Q: What is the target, and where does the binder sit?

A: It is a PRD domain of the GlcA/glcB genes antiterminator from Staphylococcus carnosus. A nanobody is modelled against helices and adjoining loops that present hydrophobic side chains among polar and charged ones. The binding outcomes rest on predicted structures, so both are computed rather than measured.

Q: Here are the sequences, each numbered sequentially rather than by an antibody scheme.

Target: LVEIADDNVLQTIIEAMDIITHADRTVVDKDLMVALTDHILFAYKRIKQHQFIKNPFLIETKQLYSESYQIAVSVIEHLNKLLDIEFPEDEIGFIALHIASSKDDLSLH

Starting binder: EVQLVESGGGVVQPGGSLRLSCAASGFTISTTILYWYRQAAGIERELIASILNNDRTMYVKSVKGRFTISRDNSENTMYLQMNSLRAEDTGLYYCATMNLSARRQGDLSHWGQGTLVTVSS

Predicted starting complex, target first:
């Protein structure tokens, strides 16, 4: 994983994970950190290589997992600014699904 | 080859029950997000239920409380238990998957062919 991105990009992605913790008040565990960092690194590489993928369930993700989607928007806005890049909405949808699939129910108490 | 095969459809009376199966081959469902869709004649296909990697489930309002989505990773199969069936539940039921770990577009999602459910007296 480290071999596919420089240290600055990786550090920026790791720092963006704090947004998930603060916005949702969800405990971000090691498994979510690893899975999401890995996904964002590959998404960054795809965008730099002009390789774009379509999220086949983007509409459903926005509809059913809207809270996780908004957190993903905040993460991506941070990354876009610091990395001078523009993640497409399809990638926001994937990030939202990672968040939703790993979410602890603490925010619902 | 990746396949999803739905089964368990049939004709049932209003108020009856059916259990649909979605058997997967060529990949493991334990790391995928799974969906059930249905399509009635003349209507666009609609999402009815989903189950996430962490087994969290979501249902649309029209089926919540009547339908239960589940999966058995050891059998590589997803299920939809449908109770209290109504005429408006009639349609072709499809399963679909998304693999968040996929690196290639062609590996992100797969769809089944559908199984027909008819609710009539």

Taking the best design so far as the parent sequence each time, what do T32Y and N53T do?

A: Binder Thr32 in CDR1 has no steady target contact, while Asn53 in CDR2 rests against target Ser101. The design scores about level with the parent sequence, which stays. Tyr32 finds no partner and Thr53 only grazes Ser101, suggesting that close packing there matters little.

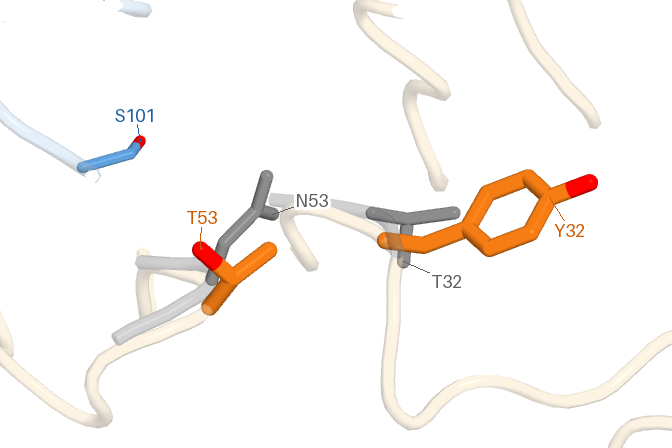
T32Y and N53T with target Ser101, showing old side chains in gray, new ones in orange and target residues in blue. The close-ups each come from a single predicted structure, whose polar contacts are dashed; a bond that most other predictions lack is treated as absent in the text.

Q: What about M98L with S109Y in CDR3?

A: Both old residues touch target Pro56 and Phe57, and Met98 also reaches target Phe94 and Leu97. Predicted binding is far weaker. The model cannot place this binder with confidence, so contacts cannot explain the drop.

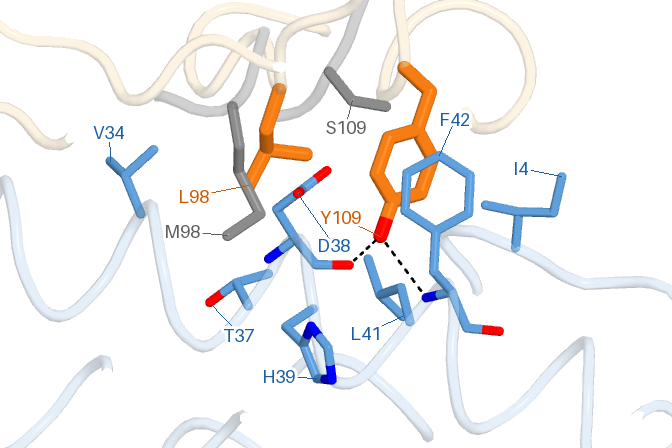
M98L and S109Y near target Asp38, His39 and Phe42, with the parent overlaid on the new pose.

Q: And R103N with S109I?

A: In CDR3, Arg103 forms a salt bridge with target Asp38 and leans on Phe42, while Ser109 meets target Pro56 and Phe57. This design underperforms in silico. Asn103 hydrogen-bonds to Asp38, and Ile109 adds target Phe94. Losing the charge pair may cost more than the added packing returns.

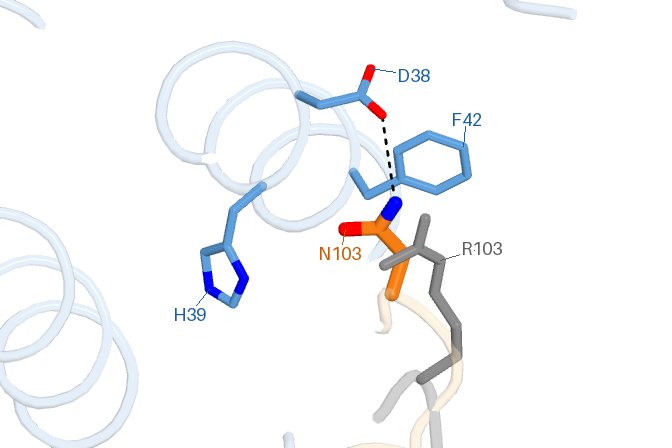
R103N beside target Asp38, His39 and Phe42.

Q: How do L52V and N53Q fare in CDR2?

A: Leu52 lies against target Tyr65 and Ala100, and Asn53 against target Ser101. Predicted binding is about unchanged, and neither edit is kept. Both new residues only brush the target, but the binder sits differently, which obscures their individual effects.

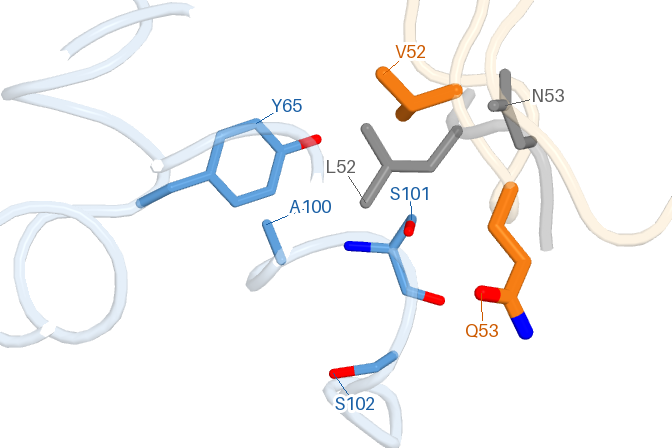
L52V and N53Q with target Tyr65, Ala100, Ser101 and Ser102.

Q: What happens with M58E and M98L?

A: Met58 in CDR2 touches target Leu64 and Tyr65, and Met98 spans target Pro56, Phe57, Phe94 and Leu97. The design is more likely to bind, by the model, and becomes the parent sequence. Glu58 keeps both partners while Leu98 keeps only Phe57, so the contacts do not explain the gain. Since Leu98 is tolerated here, S109Y is the likelier culprit in its earlier pairing.

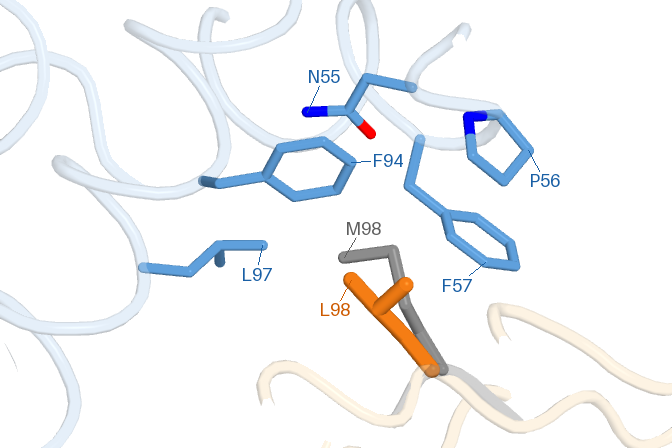
M98L among target Pro56, Phe57, Phe94 and Leu97.

Q: What about N54Y and L108W?

A: Asn54 in CDR2 hydrogen-bonds to the target backbone at Ser101 and Lys103, and Leu108 in CDR3 touches target Phe94. The design scores below the parent sequence. Both new rings find packing, but Tyr54 lacks those hydrogen bonds, which may explain the decline.

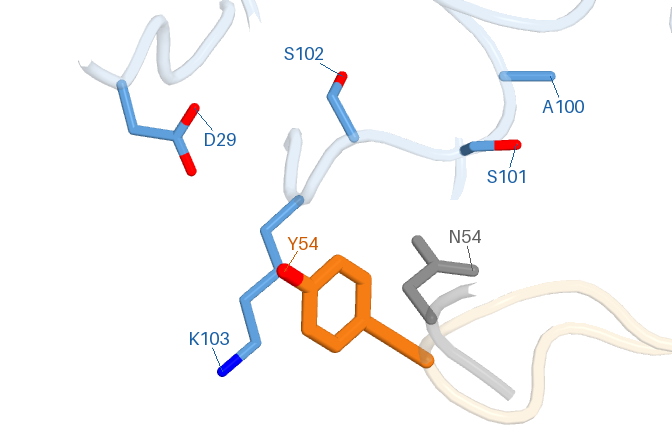
N54Y with target Ser101, Ser102 and Lys103.

Q: And E58Q with S109F?

A: Glu58 contacts target Leu64 and Tyr65, and Ser109 contacts target Phe57. Predicted binding is weaker. Gln58 lets go of Leu64, while Phe109 spreads over target Pro56, Phe57 and Phe94. Extra bulk at binder position 109 again accompanies a decline, though the lost charge could also matter.

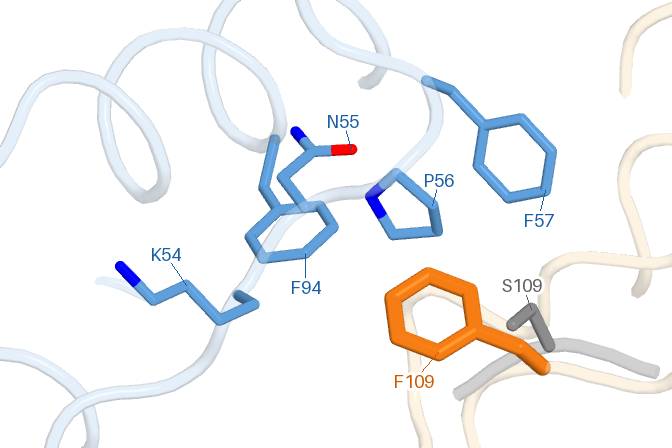
S109F beside target Pro56, Phe57 and Phe94.

Q: What do T31S and N53T do?

A: Thr31 in CDR1 has no lasting contact, and Asn53 now only skims target Ser101. The design scores slightly above the parent sequence, so both edits carry forward. Contacts are essentially unchanged and leave the small gain unexplained.

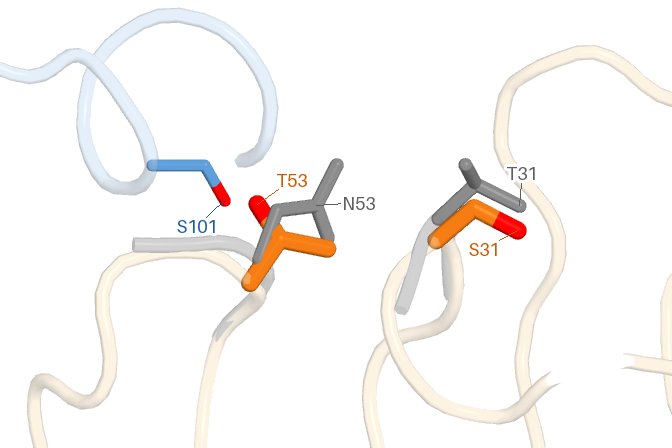
T31S and N53T with target Ser101.

Q: How about D55G with E58Q?

A: Asp55 in CDR2 has no regular partner, whereas Glu58 rests on target Leu64 and Tyr65. By the model, this design is less likely to bind. It docks differently, placing Gln58 against target Phe57 and Leu97. Both designs with Gln58 fall behind, hinting that glutamate is preferred, although glycine may also loosen the loop.

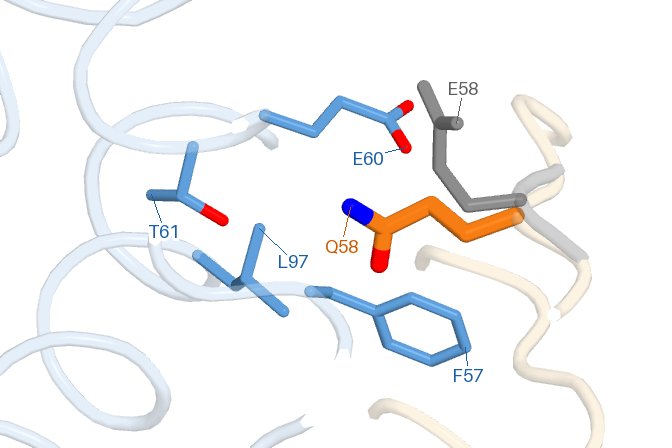
E58Q near target Phe57 and Leu97, with the parent overlaid on the new pose.

Q: What comes of N54L and R56K?

A: Asn54 now hydrogen-bonds to the target backbone from Ala100 to Ser102. Arg56, also in CDR2, touches target Tyr65 and forms a salt bridge with Asp105. The design underperforms in silico. Leu54 merely contacts Ser102, and Lys56 keeps the charge without the bridge, so lost polar contacts are a plausible cause.

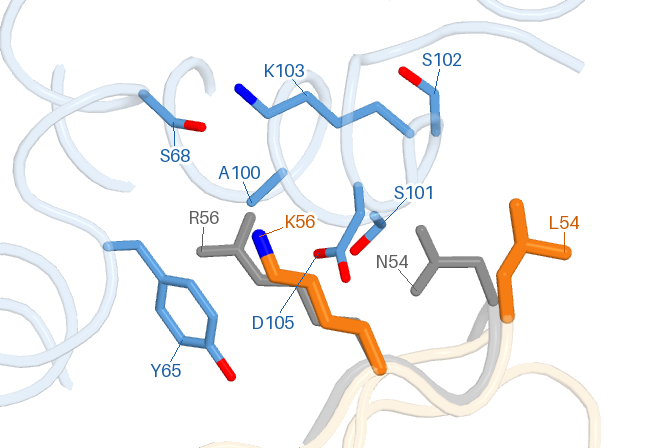
N54L and R56K with target Tyr65, Ser101, Ser102 and Asp105.

Q: And L98Q with L100Y?

A: These CDR3 leucines cover a largely hydrophobic patch, Leu98 on target Phe57 and Leu100 on target Phe94, Leu97 and His98. The design scores far below the parent sequence. The binder shifts, Gln98 hydrogen-bonds to target His98, and Tyr100 has no stable contact. A polar amide probably suits the patch poorly, though the edits are not separated.

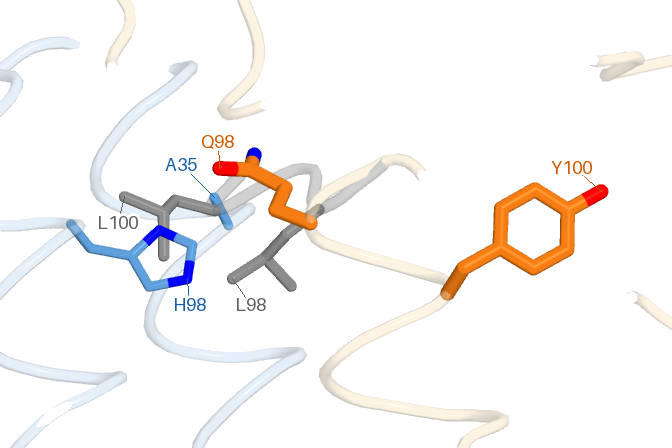
L98Q and L100Y near target Ala35 and His98, with the parent overlaid on the new pose.

Q: What about N54D and R103F?

A: Asn54 bonds to the target backbone, and Arg103 pairs with target Asp38 while touching Phe42. Predicted binding is weaker. Asp54 cannot donate side-chain hydrogen bonds and lies near the like charge of target Asp105. Phe103 meets target Phe42 and Arg46 but forms no salt bridge. Either change could be responsible.

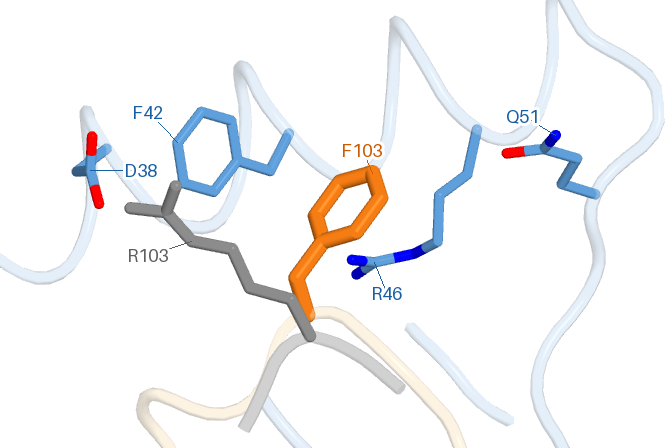
R103F with target Asp38, Phe42 and Arg46.

Q: How do R56I and Y59M fare?

A: In CDR2, Arg56 engages target Tyr65 and Asp105, while Tyr59 hardly reaches target Leu64. The design slightly underperforms in silico. Both replacements touch the target only lightly. Binder Asn54 gains a hydrogen bond to target Asp104, perhaps partly offsetting the lost salt bridge.

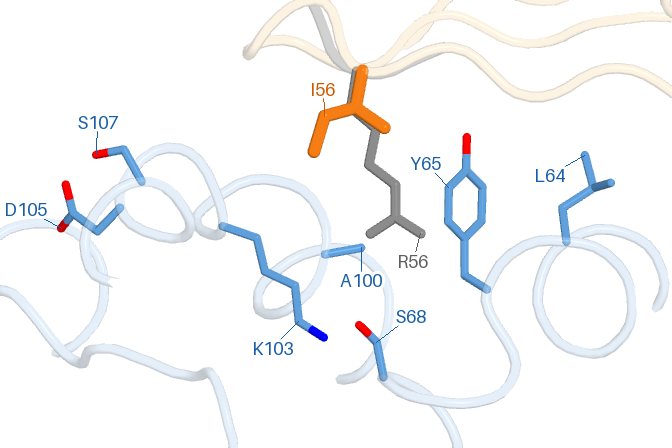
R56I near target Tyr65, Ala100, Lys103 and Asp105.

Q: What happens with Y35G and L100R?

A: Tyr35 in CDR1 sits against target Phe57, and Leu100 against target Phe94, Leu97 and His98. The model finds this design far less likely to bind. The binder slips, Gly35 loses contact, and Arg100 has only a backbone hydrogen bond to His98. Removing hydrophobic packing at two places probably unseats the interface.

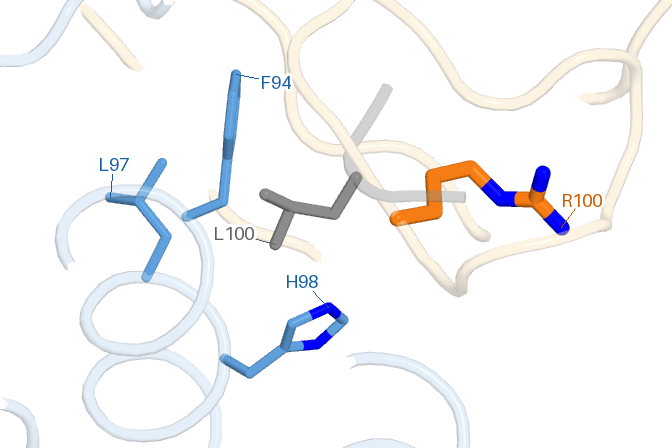
L100R with target Phe94, Leu97 and His98.

Q: And L52M with R103T?

A: Leu52 touches target Tyr65, Ala100 and Ser101, and Arg103 holds target Asp38 and Phe42. The design scores below the parent sequence. Met52 keeps the same partners while Thr103 loses both, making the missing arginine the likelier cause.

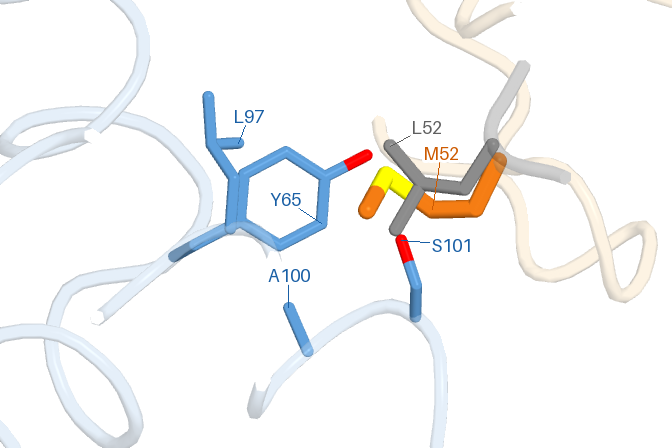
L52M beside target Tyr65, Ala100 and Ser101.

Q: What do R104E and G106S do?

A: Neither CDR3 residue touches the target consistently. Predicted binding is much the same, and the parent sequence stays. Glu104 just grazes target Ile53 and Ser106 remains free, so the charge reversal is probably too peripheral to matter.

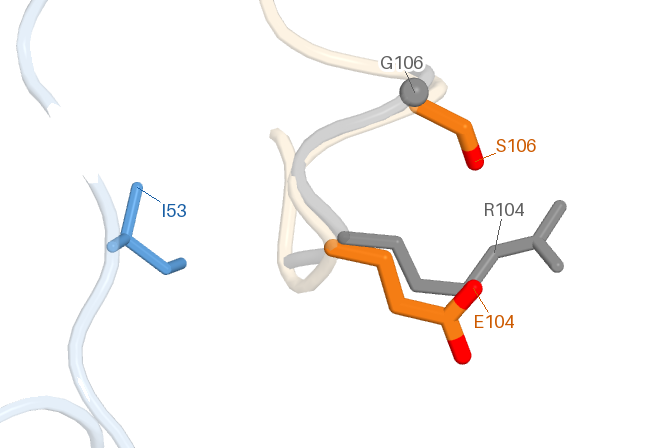
R104E and G106S with target Ile53.

Q: How about Y35V with L100Y?

A: Tyr35 meets target Phe57, and Leu100 covers target Phe94, Leu97 and His98. In silico, the design underperforms. The replacements retain these partners, and Tyr100 adds a hydrogen bond to target Ser101. However, binder Ala96 loses Phe57 and binder Gln105 loses its bond to target Lys54, suggesting that the altered sizes disturb the surrounding fit.

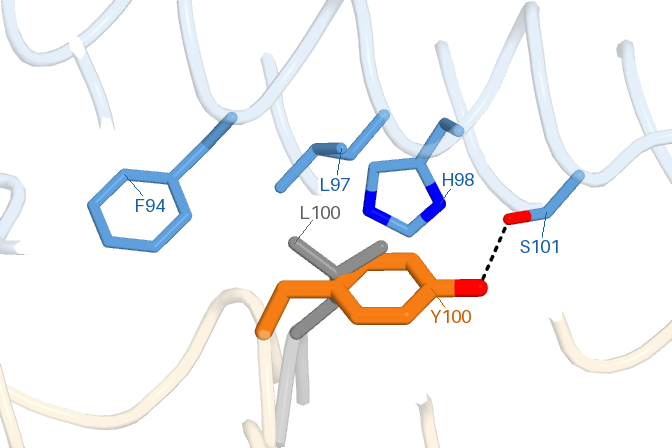
L100Y among target Phe94, Leu97, His98 and Ser101.

Q: And D55G with S109L?

A: Asp55 has no steady partner, and Ser109 touches target Phe57. Predicted binding is weaker. Gly55 stays free and Leu109 keeps Phe57, but binder Ala96 loses that ring and Leu100 loses target Phe94. Crowding is plausible, although the glycine may contribute.

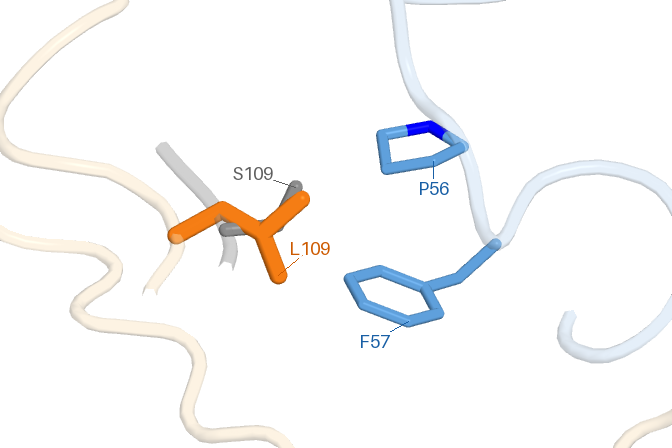
S109L beside target Pro56 and Phe57.

Q: What about T32L and S101R?

A: Neither binder Thr32 in CDR1 nor binder Ser101 in CDR3 has a lasting target contact. The design slightly outperforms the parent sequence in silico, and both edits are kept. Neither new residue engages the target, so contacts offer no explanation.

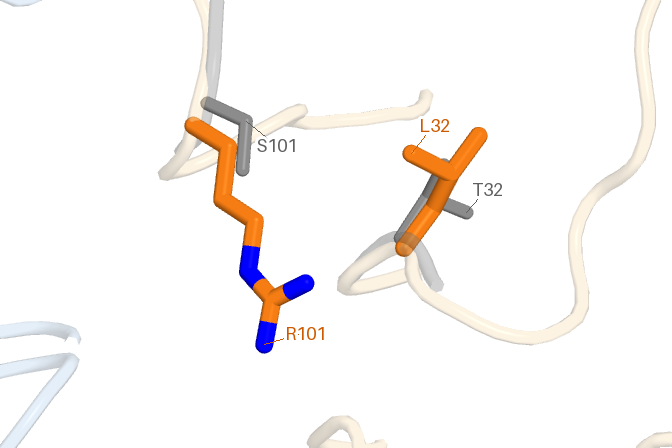
T32L and S101R, with no target residue close enough to be drawn.

Q: Which design ranks highest overall?

A: The one carrying T31S, T32L, N53T, M58E, M98L and S101R. It scores far above the starting binder, with a confidently predicted interface.

Final binder: EVQLVESGGGVVQPGGSLRLSCAASGFTISSLILYWYRQAAGIERELIASILTNDRTEYVKSVKGRFTISRDNSENTMYLQMNSLRAEDTGLYYCATLNLRARRQGDLSHWGQGTLVTVSS

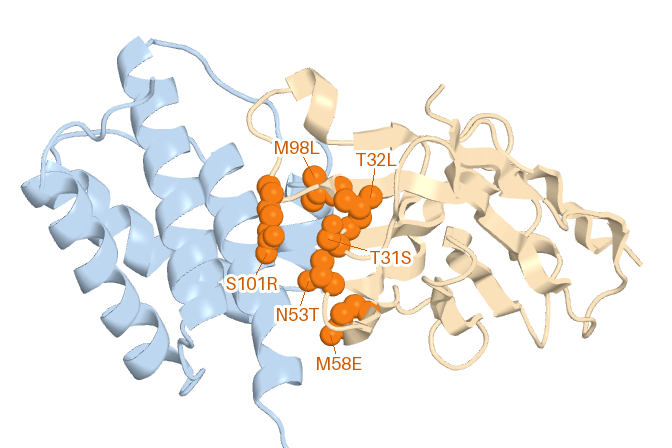
The whole final complex, with the target pale blue, the binder pale orange and side chains that differ from the start as orange spheres.

Q: What does this target want from a binder?

A: The predictions favor a snug, largely hydrophobic enclosure of target Phe57 by binder Tyr35, Tyr37, Ala96, Leu98 and Trp111, with a small Ser109 alongside. They also favor binder Leu100 on target Phe94, Leu97 and His98.

Around that core, they favor polar binder residues: Asn54 donating hydrogen bonds to the target backbone near Ser101, Arg103 pairing with target Asp38, and Glu58 and Arg56 lying against target Tyr65.

Designs fare worse in the model when they enlarge binder Ser109, shrink Tyr35, or replace Asn54, Leu100 or Arg103, even when new contacts appear. Because the edits come in pairs, each single-position preference remains an inference.